Scientist: How does a nanobody grip a mostly helical site where aromatic and aliphatic side chains lie among charged ones? It has to cover oily surfaces without stranding a charge away from water.

The target is a DUF433 domain-containing protein from a Chloroflexota bacterium: MAISRAEEQRRMKRHPGIVFRDGATGRRPALADGPQVWVLAELFRSEPLGSEHAIERAAQNVATFMELTHDQLRAAIRYYLEYPDEVDDWIRRNDEEADRAKAEWLRKQQLLHS

The starting binder is: QVQLVESGGGLVQAGGSLRLSCAASGSILSSNPSGWYRQAPGKQRELVAAINPNGKLLYADSVKGRFTLSRDNAKNTVYLQMNSLKPEDTAVYYCNVIIERFYWGQGTQVTVSS

Backbone model:
């Protein structure tokens, strides 16, 4: 579900360091000087998150890997925690688009070699 | 277009080793974060290991000390050396690269028998 520009502005005020950028499949929240929120959330979801200590360690590892400050990563996490269904939906849509593109590529290879 | 080709999977006994390879076109693996995820039946796809352009590494806790990720920029290939394999490592292993979204390979099956 797309959100309005007015809602984007309200969210950016609530979440300093988050902006909305145009992407191939619509506007997406992103760090102002960094990657889209759902990219970071996907890296985060892959960590076992059973305690507050595990969450902090995962955040630190992701920040180091993506060469982000702790404040940048915390802004993305805070956004994700407020809008988890929306961000999870972006992750799901990215996976579906990748699956469709691969299926189309495979079909083209079969036609070219048949 | 992003094309990733995995190889090196197979059947191996517990305690054994395998080396997975992922080849890509151009310099996309040296210029972008890349690595390996895995998905076992009925489970979410999870991070195994990743490397960024500056050589910083990220490993899942469950594989630290057993798996080693490396990159050969001349061959535009990343490798996952998997040692001391356990039945719990059984999964389809996917190479990926992150260029504003996740791009995935077709996957390569790794089966570890007890």
């Amino acid at each position: 579900m797309a959100i309005s520009r007015a809602e984007e502005q309200r969210r950016m005020k609530r979440h300093p360091g988050i902006v909305f950028r145009d992407g191939a499949t619509g506007r997406r929240p992103a760090l102002a000087d960094g990657p889209q929120v759902w990219v970071l959330a996907e890296l985060f979801r892959s960590e076992p998150l059973g305690s507050e200590h595990a969450i902090e360690r995962a955040a630190q590892n992701v920040a180091t890997f993506m060469e982000l400050t702790h404040d940048q990563l915390r802004a993305a996490i805070r956004y994700y925690l407020e809008y988890p269904d929306e961000v999870d939906d972006w992750i799901r849509r990215n996976d579906e688009e990748a699956d469709r593109a691969k299926a189309e590529w495979l079909r083209k290879q079969q036609l070219l070699h048949s | 277009q992003v094309q990733l080709v995995e190889s090196g999977g197979g059947l191996v006994q517990a305690g054994g080793s395998l080396r997975l390879s992922c080849a890509a076109s151009g310099s996309i693996l040296s210029s972008n974060p890349s690595g390996w995820y895995r998905q076992a039946p009925g489970k979410q796809r999870e991070l195994v290991a990743a490397i960024n352009p500056n050589g910083k590494l990220l490993y899942a806790d469950s594989v630290k000390g057993r798996f080693t990720l490396s990159r050969d920029n001349a061959k535009n290939t990343v490798y996952l050396q998997m040692n001391s394999l356990k039945p719990e490592d059984t999964a389809v292993y996917y190479c990926n690269v992150i260029i504003e979204r996740f791009y995935w390979g077709q996957g390569t099956q790794v089966t570890v028998s007890s």

Colleague: Every structure and binding outcome here comes from computation, not measurement. Numbering runs sequentially along each chain, without an antibody scheme.

Scientist: Is it true that lysine in place of Ile51 and glutamate in place of Leu58, in the binder's CDR2, would leave binding unaffected?

Colleague: No, predicted binding drops. Leu58 rests against the target's Asn61 and Phe65, while Ile51 only grazes that ring. The mutant has no reliable bound arrangement, and neither edit can be blamed alone.

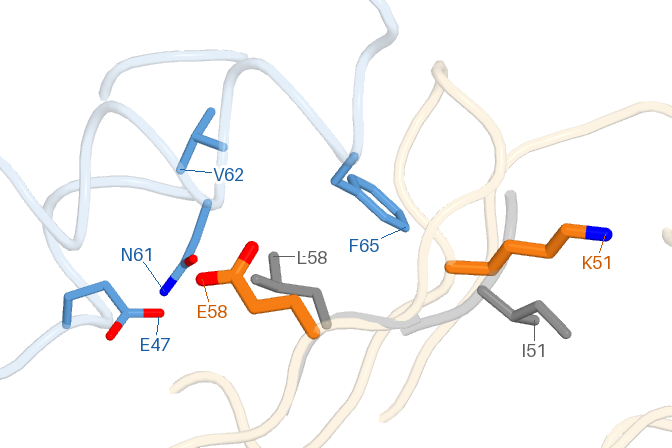
Lys51 and Glu58 overlaid on the earlier pose near target Asn61 and Phe65, with old side chains gray, new ones orange and target residues blue. Each close-up shows one of several predicted models, with close polar atoms joined by dashes; the description keeps to bonds found in a majority of the models.

Scientist: Does aspartate in place of Leu58, alone, render the binder less effective?

Colleague: Yes, less effective in the prediction, with no dependable pose. A short carboxylate is costly to strip of water and probably replaces leucine poorly against an aromatic ring.

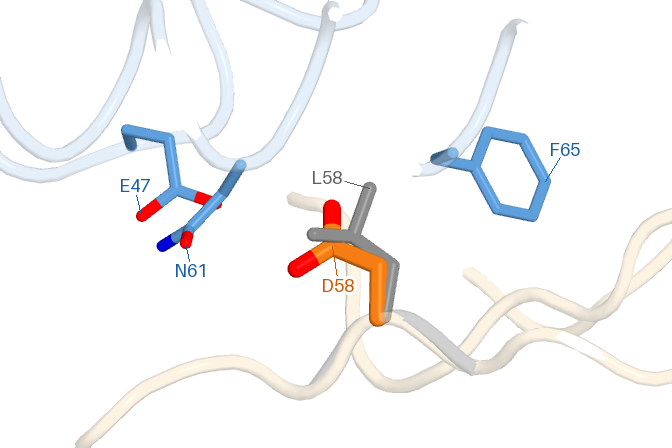
Asp58 overlaid on the earlier pose near target Glu47, Asn61 and Phe65.

Scientist: What happens with histidine in place of Leu58?

Colleague: Binding probably deteriorates, and the binder's placement becomes uncertain. Histidine is largely neutral, so shape or polarity may matter here as well as charge.

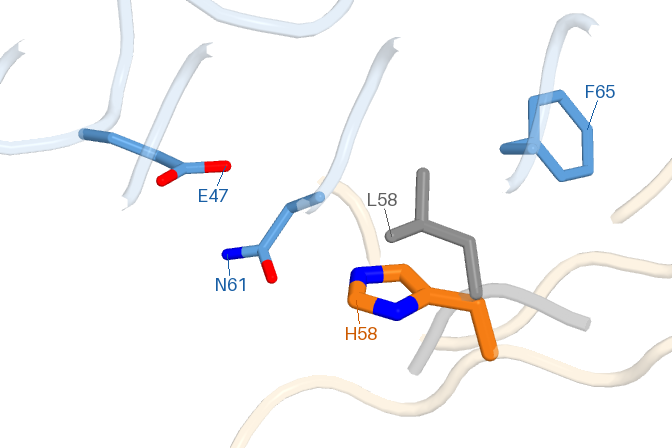
Histidine in place of Leu58, with target Glu47, Asn61 and Phe65.

Scientist: Would tyrosine in place of Ala50 and tryptophan in place of Asn52 leave binding unaffected?

Colleague: No, it is expected to drop. Both original CDR2 residues touch the target's Phe65, and Asn52 hydrogen-bonds to its backbone. Two large rings may crowd that spot, though no trustworthy pose confirms it.

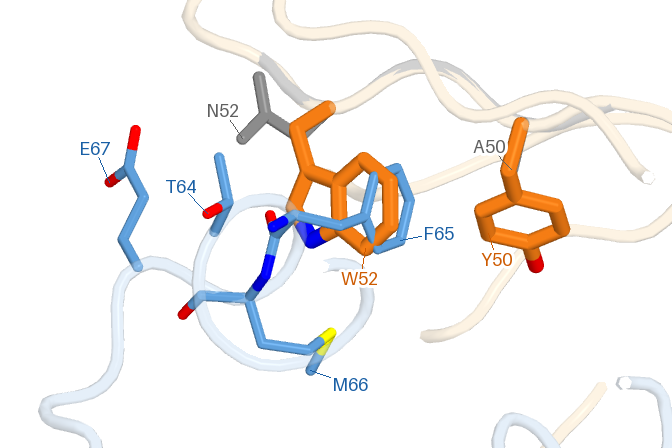
Tyr50 and Trp52 overlaid on the earlier pose near target Phe65 and Met66.

Scientist: Do tryptophan in place of Ile51 and arginine in place of Asn54 make the binder less effective?

Colleague: Yes, as modelled, and it finds no convincing placement. Asn54 in CDR2 hydrogen-bonds to the target's Glu67. Arginine could in principle pair with that glutamate, but its length or the tryptophan's bulk may disturb the loop.

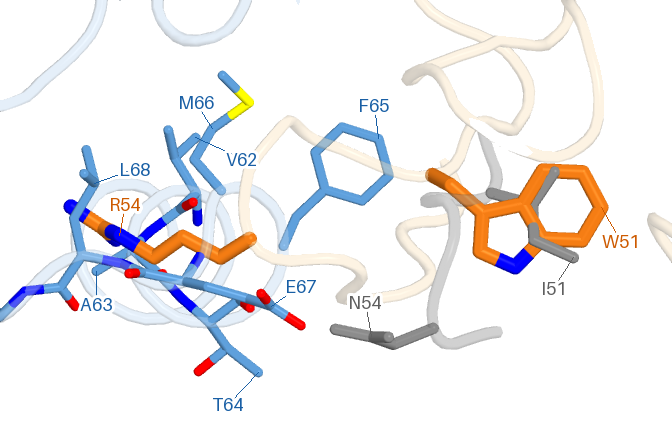
Trp51 and Arg54 overlaid on the earlier pose near target Phe65 and Glu67.

Scientist: What happens when the binder carries arginine in place of Lys56 and alanine in place of Leu58?

Colleague: Binding probably deteriorates, with the pose unresolved. Lys56 lies against the target's Thr64. Arginine keeps the charge while alanine gives up most of leucine's packing surface, but their effects aren't separated.

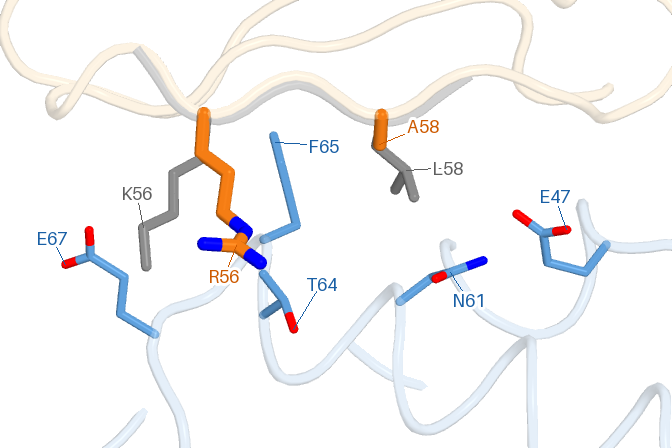
Arg56 and Ala58 overlaid on the earlier pose near target Thr64 and Phe65.

Scientist: Would isoleucine in place of Leu58 and leucine in place of Arg101 leave binding unaffected?

Colleague: No, computed binding falls. Arg101, in CDR3, lies against the target's Trp38 and Ala98 and hydrogen-bonds to its Asn94. Leucine's side chain cannot form such bonds, though without a settled pose either edit could be responsible.

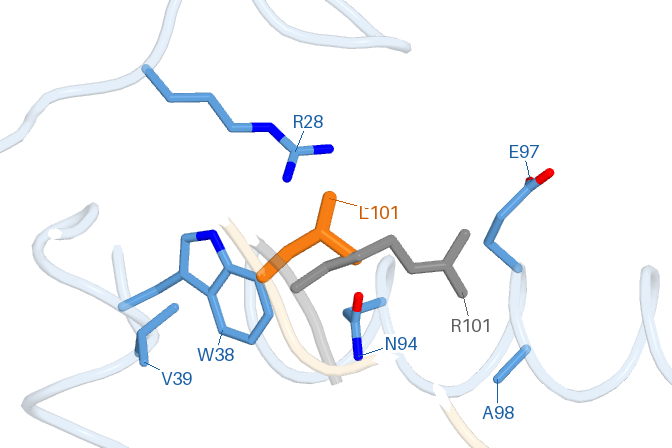
Leucine in place of Arg101, with target Trp38, Asn94 and Ala98.

Scientist: Do valine in place of Leu58 and proline in place of Phe102 render the binder less effective?

Colleague: No, more effective by prediction, and this mutant becomes the working design. Val58 meets the target's Thr64 and Phe65. Pro102, in CDR3, still touches target Trp38 and Val39, but loses Glu42 and the backbone hydrogen bond to Asn94. The binder's Tyr37, Ile98 and Trp104 gain contacts with target Leu43, Met66 and Glu42 respectively, while its Asn52 loses the bond to Phe65. Smaller side chains may let the surfaces settle together.

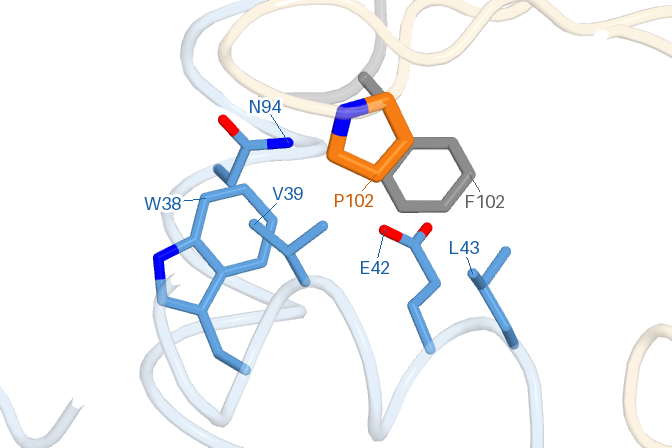
Proline in place of Phe102, with target Trp38, Val39 and Glu42.

Scientist: From there, what happens with lysine in place of both Ile98 and Arg101?

Colleague: Binding probably deteriorates sharply, and no credible pose remains. Ile98 nestles against the target's Leu43, Phe65 and Met66, a patch likely to resist a buried charge. Lys101 may also fail to reproduce arginine's bond to target Asn94.

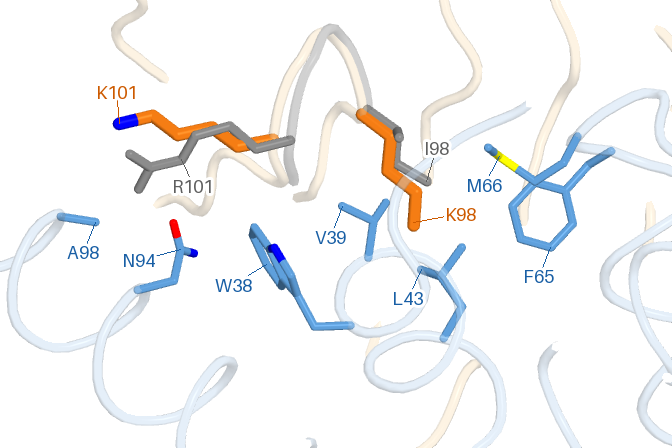
Lys98 and Lys101 overlaid on the earlier pose near target Leu43, Met66 and Asn94.

Scientist: Is it true that isoleucine in place of Val58 and methionine in place of Arg101 would leave binding unaffected?

Colleague: No, predicted binding drops. Ile58 keeps target Phe65 but loses Thr64, and Met101 holds no steady contact where arginine reaches target Trp38 and Asn94. The binder shifts, and gains such as a salt bridge from its Glu100 to target Arg21 apparently don't compensate.

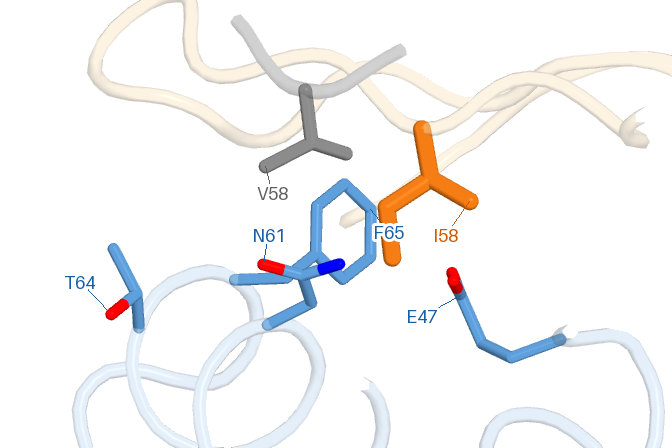
Isoleucine in place of Val58, with target Thr64 and Phe65.

Scientist: Do tyrosine in place of Arg101 and leucine in place of Pro102 make the binder less effective?

Colleague: Yes, that is the prediction, with no clear pose. Both original residues lean on the target's Trp38. Losing arginine's polar tip or proline's compact rigidity could explain it.

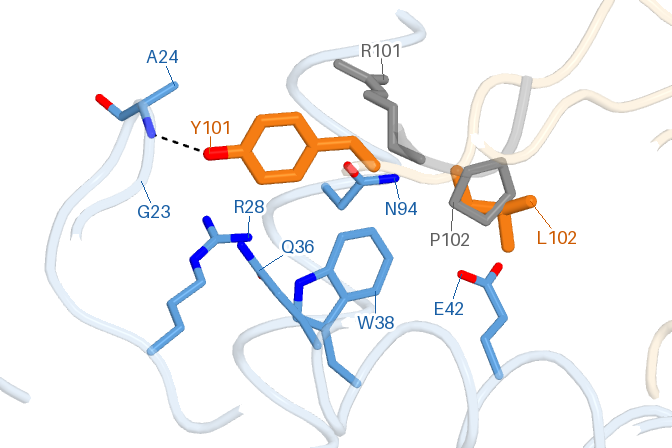
Tyr101 and Leu102, with target Trp38, Glu42 and Asn94.

Scientist: What happens with aspartate in place of Glu100, in CDR3?

Colleague: Binding probably improves, and the edit joins the working design. Either residue merely brushes the target's Val39. The binder's Asn52 regains its bond to the backbone of target Phe65, but the local contacts don't explain the gain.

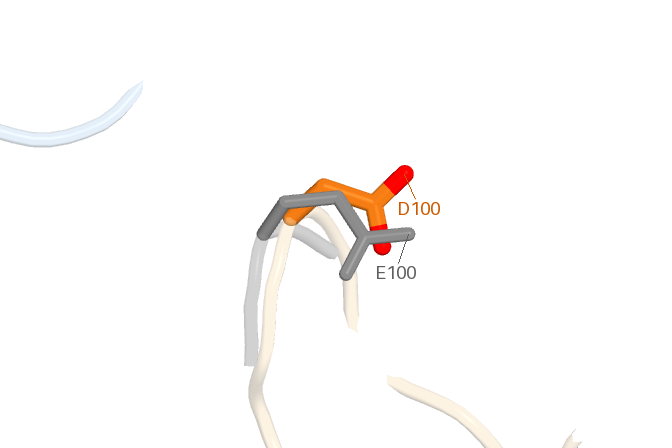
Aspartate in place of Glu100, with no target residue close enough to draw.

Scientist: Would leucine back in place of Val58 leave binding unaffected?

Colleague: No, modelled binding drops steeply. Valine now touches the target's Asn61, Thr64 and Phe65, whereas leucine keeps only Asn61. The binder's Pro33 and Gln44 lose contacts too, suggesting that the longer side chain unseats a wider surface.

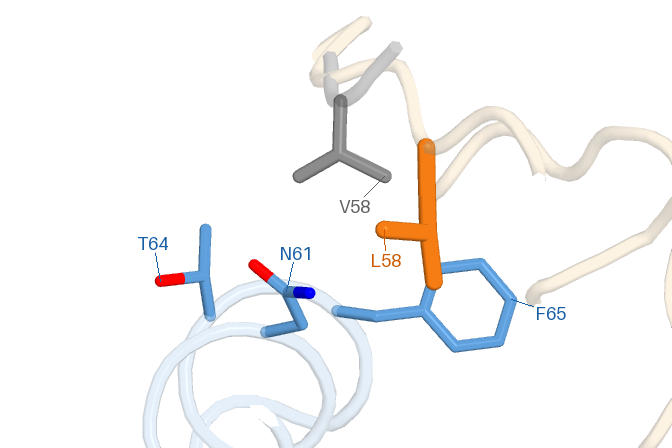
Leucine in place of Val58, with target Asn61, Thr64 and Phe65.

Scientist: Does threonine in place of both Tyr59, in CDR2, and Asn96, in CDR3, render the binder less effective?

Colleague: No, it is predicted to be far more effective, and both edits are kept. The contacts don't say why. Tyr59's backbone bond to target Asn61 fades to a light touch, Thr96 lacks asparagine's faint contact with target Leu43, and the binder's Ile98 leaves target Phe65.

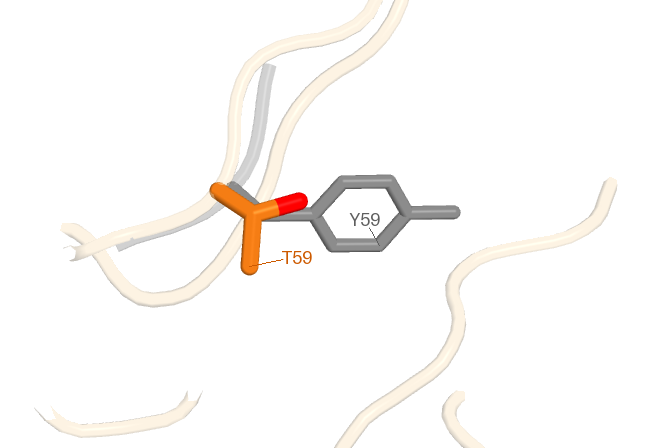
Threonine in place of Tyr59, with no target residue close enough to draw.

Scientist: What happens when this working design carries leucine in place of Val58?

Colleague: Binding probably deteriorates greatly. Leucine keeps target Phe65 but loses Asn61 and Thr64. The binder shifts and makes some new contacts, but its Gln1 and Gln3 leave target Trp105, and its Tyr37 loses a bond to the backbone of target Leu43.

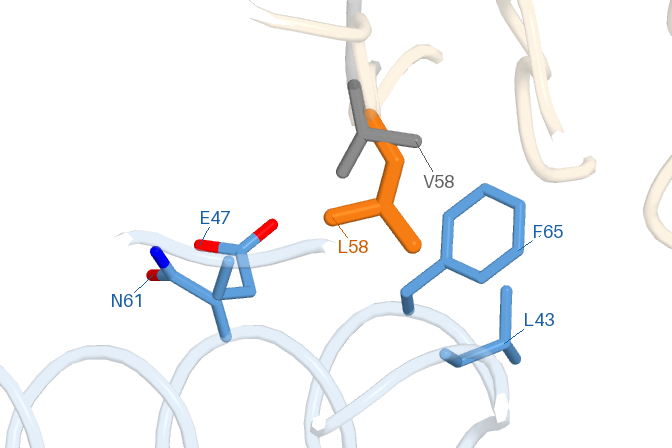
Leu58 near target Asn61 and Phe65, with the old binder overlaid on the new pose.

Scientist: Would lysine in place of Asn54, together with leucine in place of Val58, leave binding unaffected?

Colleague: No, a large drop is predicted. Lys54 turns the hydrogen bond with target Glu67 into a salt bridge, but the pose shifts with the losses seen for leucine alone. The charge pair appears unable to rescue that fit.

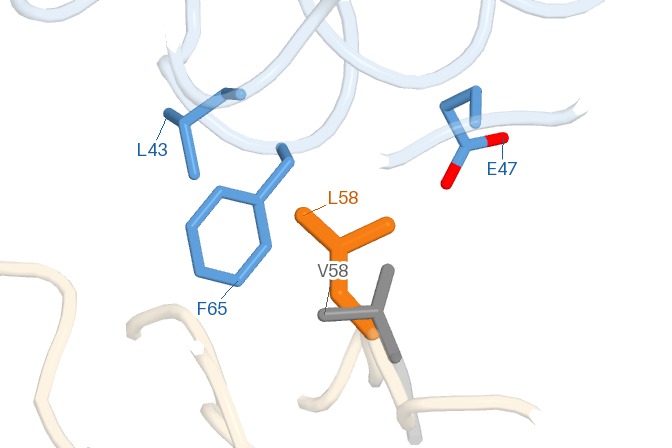
Leu58 near target Leu43 and Phe65, with the old binder overlaid on the new pose.

Scientist: Does isoleucine in place of Pro33, in CDR1, make the binder less effective?

Colleague: Yes, far less by prediction, with no reliable placement. Pro33 sits against the target's Phe65 and Met66. Isoleucine is also nonpolar, so proline's size or backbone constraint probably matters.

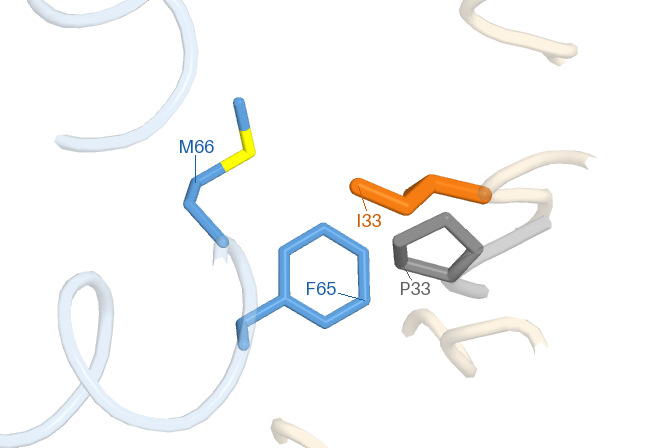
Isoleucine in place of Pro33, with target Phe65 and Met66.

Scientist: Which design comes out best overall?

Colleague: The one carrying Val58, Thr59, Thr96, Asp100 and Pro102. It is predicted to bind far better than the start, with a confidently modelled interface: QVQLVESGGGLVQAGGSLRLSCAASGSILSSNPSGWYRQAPGKQRELVAAINPNGKLVTADSVKGRFTLSRDNAKNTVYLQMNSLKPEDTAVYYCTVIIDRPYWGQGTQVTVSS

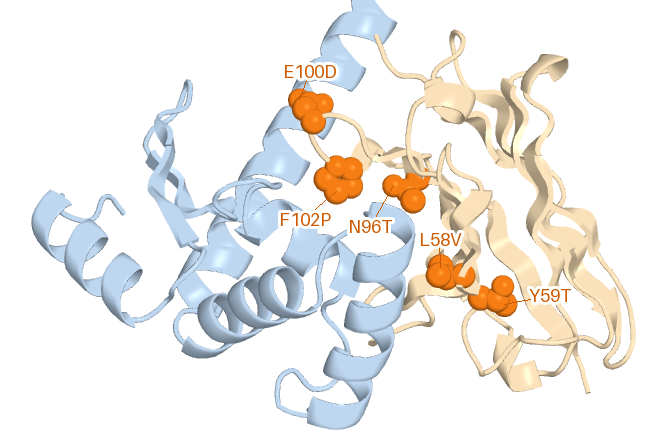
The final complex, target pale blue and binder pale orange, with side chains that differ from the start as orange spheres.

Scientist: So what does this target want from a binder?

Colleague: The predictions favor compact side chains around the target's Phe65: the binder's Pro33, Ala50, Asn52 and Val58, where valine clearly beats leucine in the later designs. They also favor nonpolar Ile98 against target Leu43 and Met66, and Pro102 against target Trp38, Val39 and Leu43, although neither position is edited alone.

Polar partners surround that patch. The binder's Asn52 and Asn54 bond to target Glu67, its Arg101 to target Asn94 and Asp95, its framework Arg45 and Trp104 to target Glu42, and its Asp61 to target Arg57. The binder's Asp100 and paired threonines are favored despite little direct contact.

On the binder, the predictions argue against charge or extra bulk at 58 and isoleucine at 33. Less certainly, since the edits come in pairs, they also discourage large rings at 50 and 52, a charge at 98, and replacing Arg101.